# An antibody Fv against a Gemmatimonadota chorismate mutase

The target was a chorismate mutase, or possibly one domain of it, from an unclassified Gemmatimonadota organism.

Target sequence: MIEHWREDIDHLDRVLVRLLNLRARLVLRIARSKRAAGLSVRAPAREREVLRDVVDANPGPLAESAVLAVFRLIIRESRRLEEDM

Starting Fv: VH: EVQLQESGPSLVKPSQTLSLTCSVTGDSITSGKWSWIRKFPGNKLEYMGYIMPSGFTTYHPSLKSRISITRDTSKNQYYLQLNSVTTEDTATYYCARYPGGYWGQGTSVTVSS VL: DIVLTQSPATLSVTPGDSVSLSCRASQSVDFLLHWYQQKSHESPRLLIKYGDTPVSGIPSRFSGSGSGTDFTLSINSVETEDFGMYFCQQSYGYTQTFGGGTKLEIK

The site comprised a helix bearing Leu51, Arg52, Val55 and Asp56, a loop from Asn58 to Ala63, and a second helix bearing Glu64, Ser65, Leu68 and Arg72. Target residues appear without a prefix, while H: and L: mark the heavy and light chains, each numbered sequentially. All structures and binding effects here are model predictions and should not be taken as experimental findings.

## The helices and their connecting loop

The first mutant combined L:Leu32Val, L:Tyr50Arg, L:Thr53Ile and L:Ser91Asp. The leucine had rested against Val55, Glu64 and Leu68, while the other three hydrogen-bonded to Asp56, Arg52 and Glu64, respectively. This variant showed poorer predicted binding than the starting design. L:Arg50 formed a salt bridge with Asp56, but that probably did not repay the lost aromatic packing and hydrogen bonds.

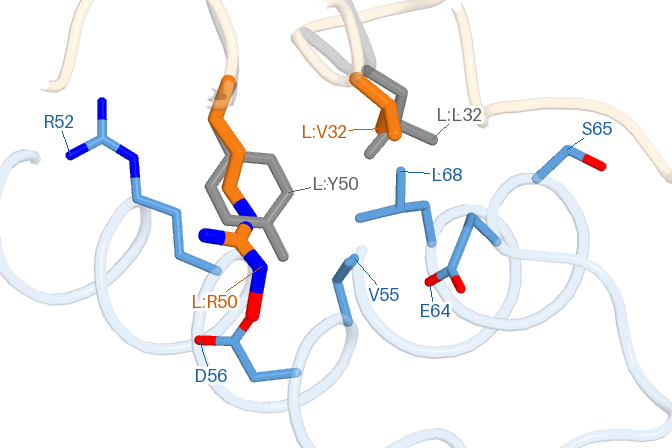
L:Tyr50Arg and L:Leu32Val near Val55, Asp56 and Leu68, with old side chains gray, new ones orange and target residues blue. In every panel, a dashed line is a polar contact in that particular model; some don't hold up in repeat predictions, and the text doesn't count them.

Next came H:Lys33Arg, H:Pro53Val, H:Phe56Val and H:Tyr98Ser, replacing residues that bonded to the Asn58 backbone, lay against Pro59, grazed Pro61 and leaned on Glu64, respectively. The model had this mutant binding worse. H:Arg33 paired with Glu64, but the other three made little or no contact, suggesting a net loss of packing.

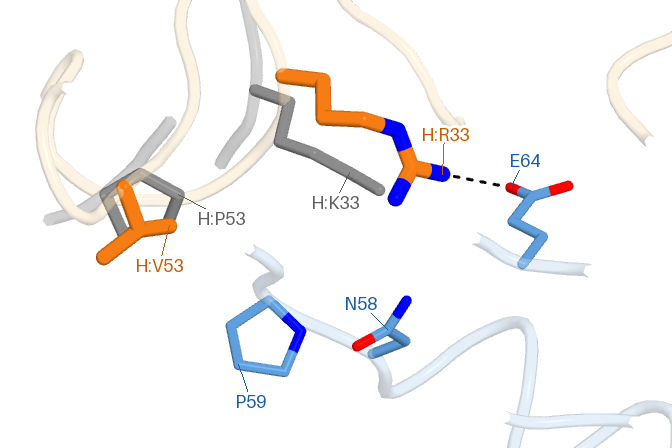
H:Lys33Arg and H:Pro53Val beside Asn58, Pro59 and Glu64.

H:Ser54Gly changed a residue with no lasting target contact, and its partner L:Thr53Glu replaced a hydrogen bond to Arg52. Here the substitutions raised predicted binding, and both were carried forward in the current lead. L:Glu53 formed a salt bridge with Arg52 while the glycine stayed clear of the target. Charge pairing was the likelier cause, though neither change was tested alone.

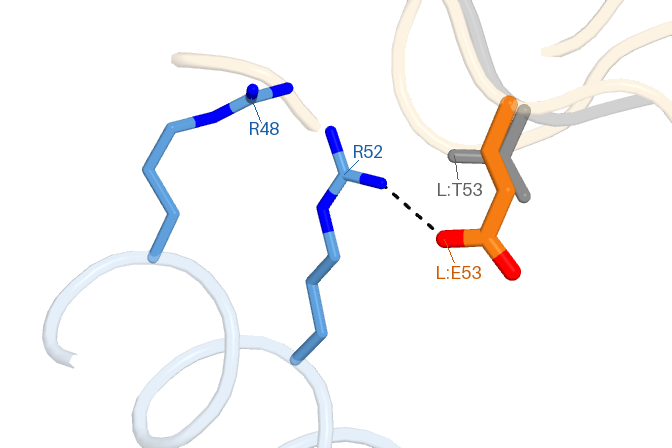
L:Thr53Glu beside Arg48 and Arg52.

H:Pro53Gln, H:Tyr98Asp, L:Tyr50Arg and L:Tyr94Phe followed. The proline had touched Pro59, and H:Tyr98 now hydrogen-bonded to Glu64. L:Tyr50 had covered Arg52, Val55 and Asp56, while L:Tyr94 lay along Leu62 and Ala63, bonding to the Ala63 backbone. The variant showed much poorer computed binding. Of the new residues, only the arginine held on, through Asp56 and Arg52. Even phenylalanine lost contact, hinting that the L:Tyr94 hydroxyl anchored its ring.

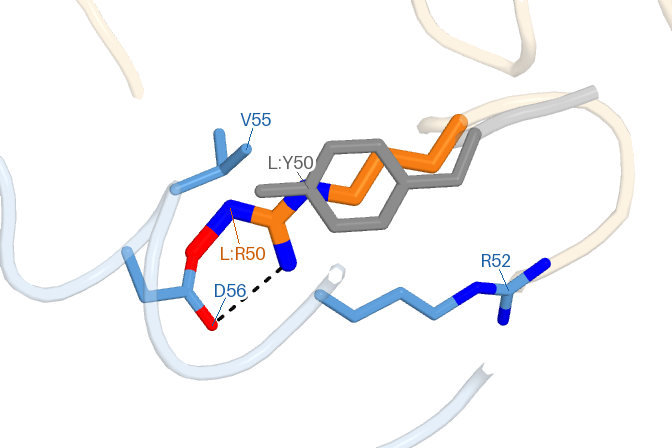
L:Tyr50Arg against Arg52, Val55 and Asp56.

## Around Val55, Glu64 and Leu68

L:Leu32Arg and L:Tyr94Ala replaced the leucine lying between the helices and the tyrosine on Leu62 and Ala63. The prediction was that this mutant bound far worse. No reliable pose emerged, so I could only infer that a long, charged side chain suited the Val55 and Leu68 surface badly, or that the ring was missed.

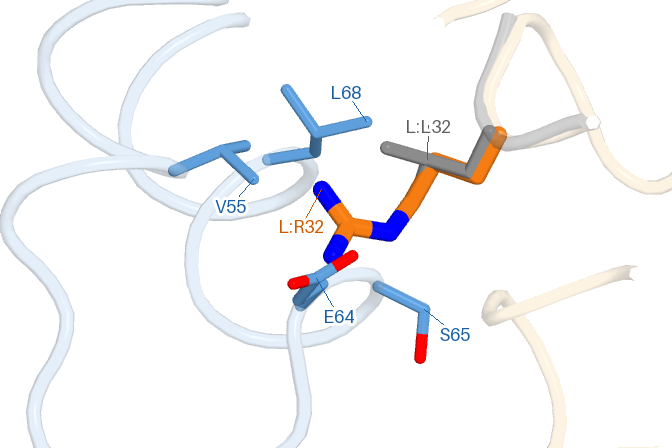
L:Leu32Arg near Val55, Glu64 and Leu68, with the mutant laid onto the earlier pose.

L:Leu32Arg was then paired with H:Tyr98Arg, altering two residues that had touched Glu64. Here predicted binding fell sharply. H:Arg98 made a salt bridge with Glu64 and L:Arg32 lay against Val55 and Leu68, but the Fv shifted. The heavy chain gained contacts while L:Asp30 and L:Phe31 came off Leu68, perhaps because the arginines needed more room.

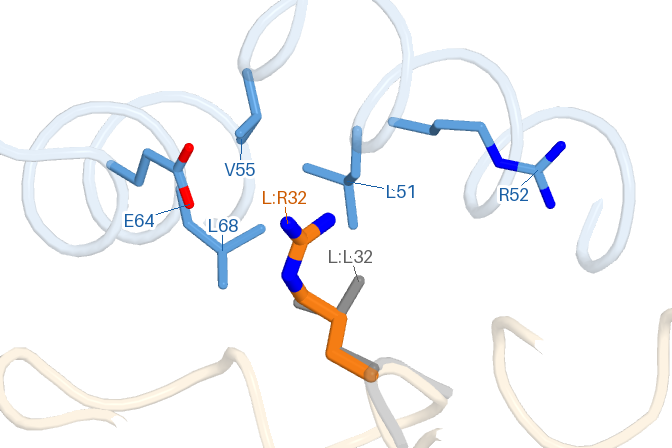
L:Leu32Arg near Val55, Glu64 and Leu68, with the old binder laid onto the new pose.

Another mutant carried H:Pro53Arg, H:Tyr98Asn, L:Leu32Lys and L:Ser91Phe. The proline had sat on Pro59, and the other three had all met Glu64. This variant showed far weaker modelled binding. Without a trustworthy pose, no contacts could explain it, although crowding near Glu64 was plausible.

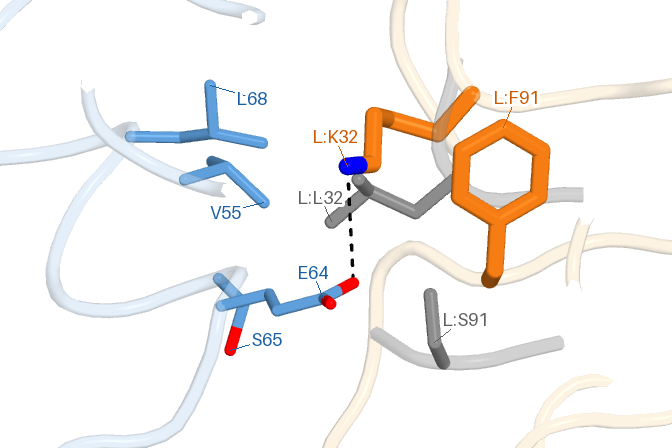
L:Leu32Lys and L:Ser91Phe near Val55, Glu64 and Leu68.

L:Tyr50Ala and L:Ser91Asp exchanged the ring on the first helix and the hydroxyl bonded to Glu64. In the model, this mutant bound much worse. The alanine made only a backbone hydrogen bond with Arg52, and the aspartate put negative charge next to Glu64. Lost packing and repulsion probably outweighed a new salt bridge from L:Lys49 to Asp56.

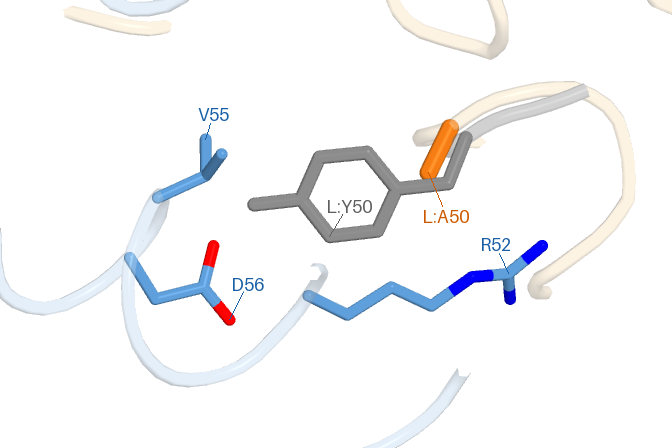
L:Tyr50Ala beside Arg52, Val55 and Asp56.

## The flanking arginines and the central patch

H:Tyr98Gln, L:Asp30Glu, L:Ser91Tyr and L:Tyr94Arg came together. L:Asp30 had touched Leu68 and paired with Arg72, while the others engaged Glu64 or, for L:Tyr94, the loop. Here the changes lowered predicted binding. L:Glu30 preserved the aspartate's contacts and L:Tyr91 leaned on Glu64. However, H:Gln98 and L:Arg94 found no stable partner, and L:Tyr50 lost packing on Val55 and Asp56, which together seemed the likelier cost.

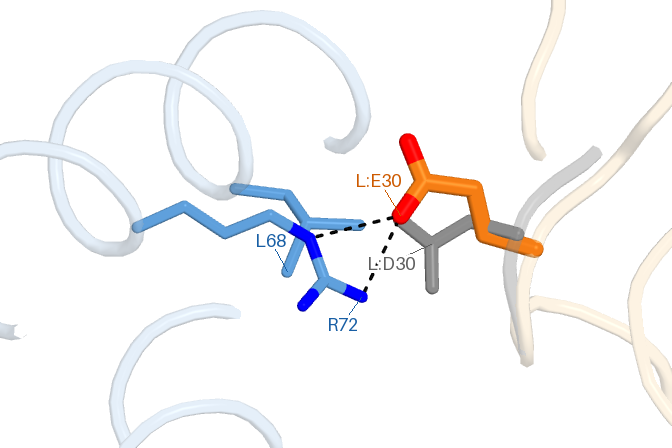
L:Asp30Glu beside Leu68 and Arg72.

The next set was H:Tyr98Pro, L:Leu32Gly, L:Asp52Asn and L:Tyr94Thr. It replaced the tyrosines on Glu64 and Ala63, the central leucine, and an aspartate that paired with Arg52 in the current lead. The variant showed weaker computed binding. None of the replacements did more than brush the target, suggesting losses in both packing and charge pairing.

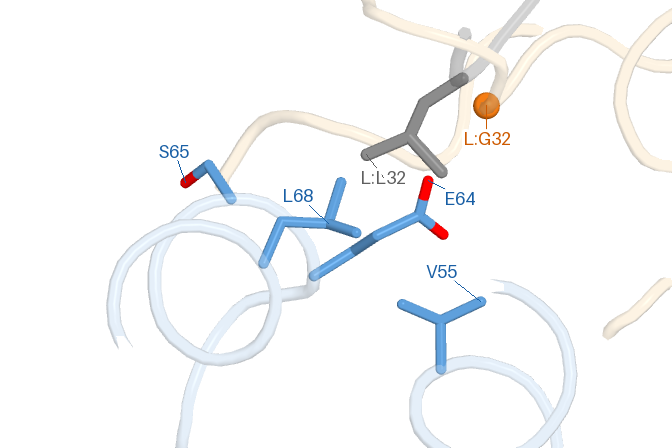
L:Leu32Gly near Val55, Glu64 and Leu68.

L:Asp30Gln and L:Asp52Gln neutralized the partners of Arg72 and Arg52. They came with L:Tyr92Gln, at a residue bonded to Ser65, and L:Tyr94Leu, at the ring on Leu62 and Ala63. This mutant was predicted to bind far worse. L:Gln92 kept the Ser65 hydrogen bonds, which involved backbone atoms. The damage more likely came from the missing salt bridges, with L:Gln30 only hydrogen-bonding to Arg72, and from L:Leu94 merely packing against Ala63.

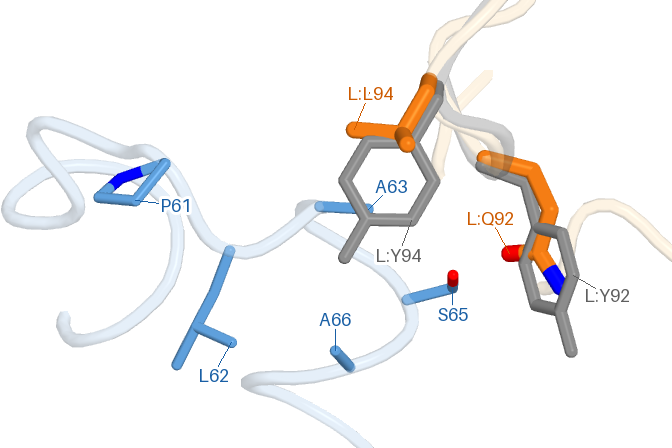
L:Tyr92Gln and L:Tyr94Leu near Leu62, Ala63 and Ser65.

H:Tyr98His with L:Asp52Gln changed the hydrogen-bond partner of Glu64 and an acid facing Arg52. Here the pair reduced modelled binding. Both new side chains only skimmed the target, so histidine apparently lacked the tyrosine's reach, and the neutral amide offered Arg52 little.

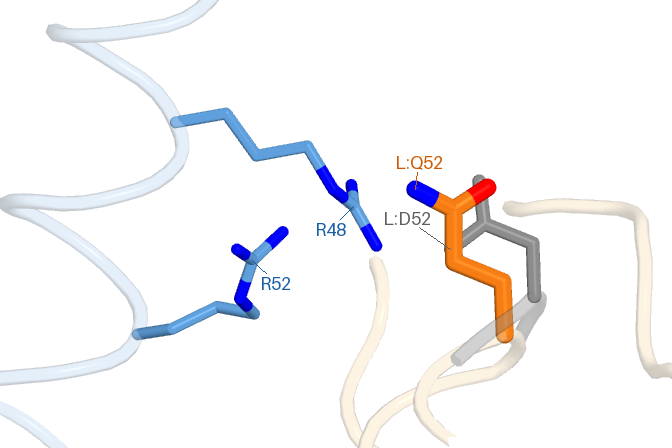
L:Asp52Gln near Arg48 and Arg52.

L:Leu32Lys and L:Asp52Glu altered the leucine between the helices and that same acid, this time keeping its charge. The variant showed much poorer predicted binding and gave no dependable pose. I suspected the lysine, since every mutant with a basic residue there had fared very badly.

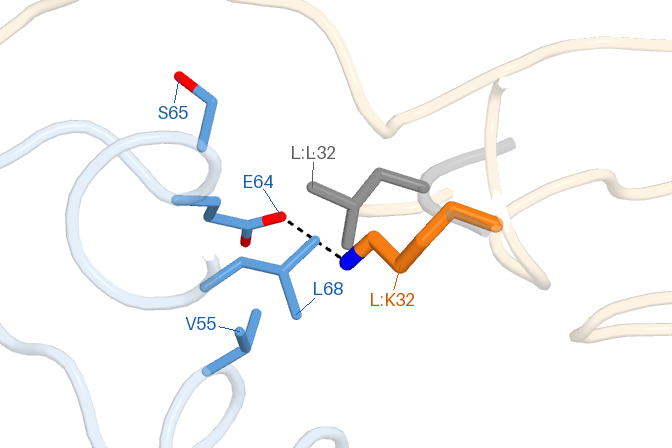
L:Leu32Lys near Val55, Glu64 and Leu68.

L:Leu32Tyr and L:Tyr94His put new rings at the central leucine and at the tyrosine bonded to Ala63. By the model's account, this mutant bound far worse. The pose was again uncertain, but the tyrosine was neutral, so bulk might have been a problem at L:32 even without charge. The histidine could equally have contributed.

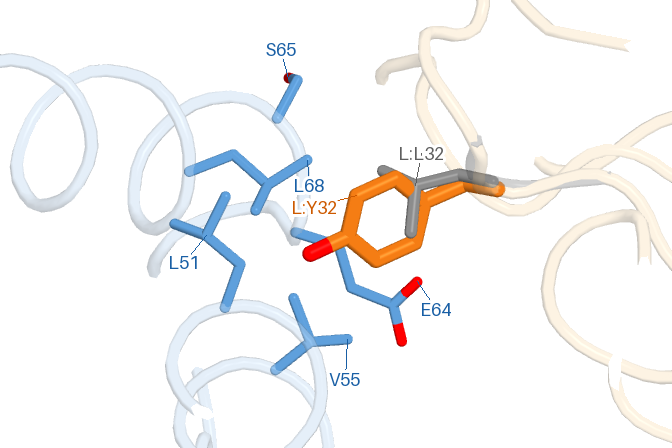
L:Leu32Tyr near Val55, Glu64 and Leu68, with the mutant laid onto the earlier pose.

## The Pro59 to Pro61 turn

H:Pro53Val and H:Phe56Glu changed the proline on Pro59 and a phenylalanine that had no persistent contact in the current lead. Here predicted binding rose, and both substitutions were retained. H:Val53 packed on Pro59 and added a main-chain hydrogen bond to it, plausibly through the amide hydrogen that proline lacks. H:Glu56 settled against Pro61. The same valine had only grazed Pro59 in an earlier, poorer mutant, so its value seemed to depend on its surroundings.

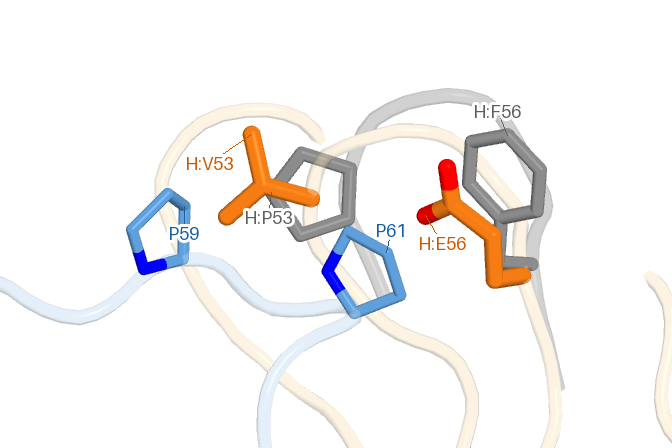
H:Pro53Val and H:Phe56Glu beside Pro59 and Pro61.

H:Met52Phe, H:Thr58Val, H:Gly101Ala and L:Leu32Val were then combined. The methionine had covered Gly60 and Pro61, the leucine had spanned the helices, and the other two had no regular target contact. This variant showed better predicted binding and became the current lead. H:Phe52 covered the same turn, perhaps fitting it better with a flat ring. L:Val32 touched only Glu64, L:Tyr92 reached Leu68, and H:Tyr98 lost its packing on Glu64 but kept the hydrogen bond. The contacts did not single out a cause.

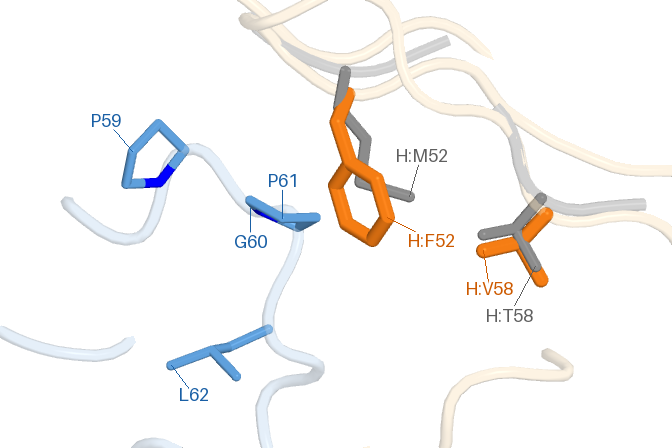
H:Met52Phe and H:Thr58Val near Pro59, Gly60, Pro61 and Leu62.

## What this target wants from a binder

That last mutant was the best overall, with a confidently modelled interface and far better predicted binding than the start. It carried H:Met52Phe, H:Pro53Val, H:Ser54Gly, H:Phe56Glu, H:Thr58Val, H:Gly101Ala, L:Leu32Val and L:Thr53Glu.

Final Fv: VH: EVQLQESGPSLVKPSQTLSLTCSVTGDSITSGKWSWIRKFPGNKLEYMGYIFVGGETVYHPSLKSRISITRDTSKNQYYLQLNSVTTEDTATYYCARYPGAYWGQGTSVTVSS VL: DIVLTQSPATLSVTPGDSVSLSCRASQSVDFVLHWYQQKSHESPRLLIKYGDEPVSGIPSRFSGSGSGTDFTLSINSVETEDFGMYFCQQSYGYTQTFGGGTKLEIK

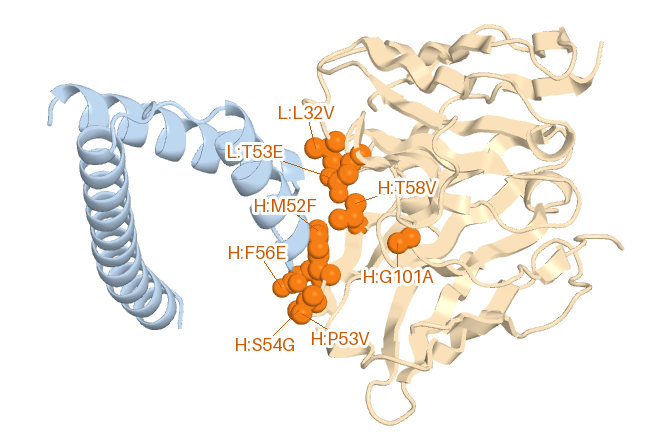
The final complex, with the target pale blue, the binder pale orange and side chains that differ from the start as orange spheres.

With the caveat that substitutions always came in groups, the predictions favored acids facing the target's arginines: L:Asp52 and L:Glu53 at Arg52, and L:Asp30 at Arg72. They favored aromatic cover on the helices from L:Phe31 and L:Tyr50, and tyrosines at L:94 and H:98 to bond with the Ala63 backbone and Glu64. L:Tyr92 held Ser65 through backbone bonds, and H:Lys33 engaged Asn58 and Glu64. The Pro59 to Pro61 turn suited close packing from H:Phe52, H:Val53 and H:Glu56, with a main-chain bond at H:53.

At L:32, the models preferred a modest aliphatic residue, leucine or valine. They argued against basic or bulky residues there, an acid at L:91 beside Glu64, neutralizing the partners of the arginines, and replacing the tyrosines at L:50, L:94 or H:98, even in exchange for a salt bridge.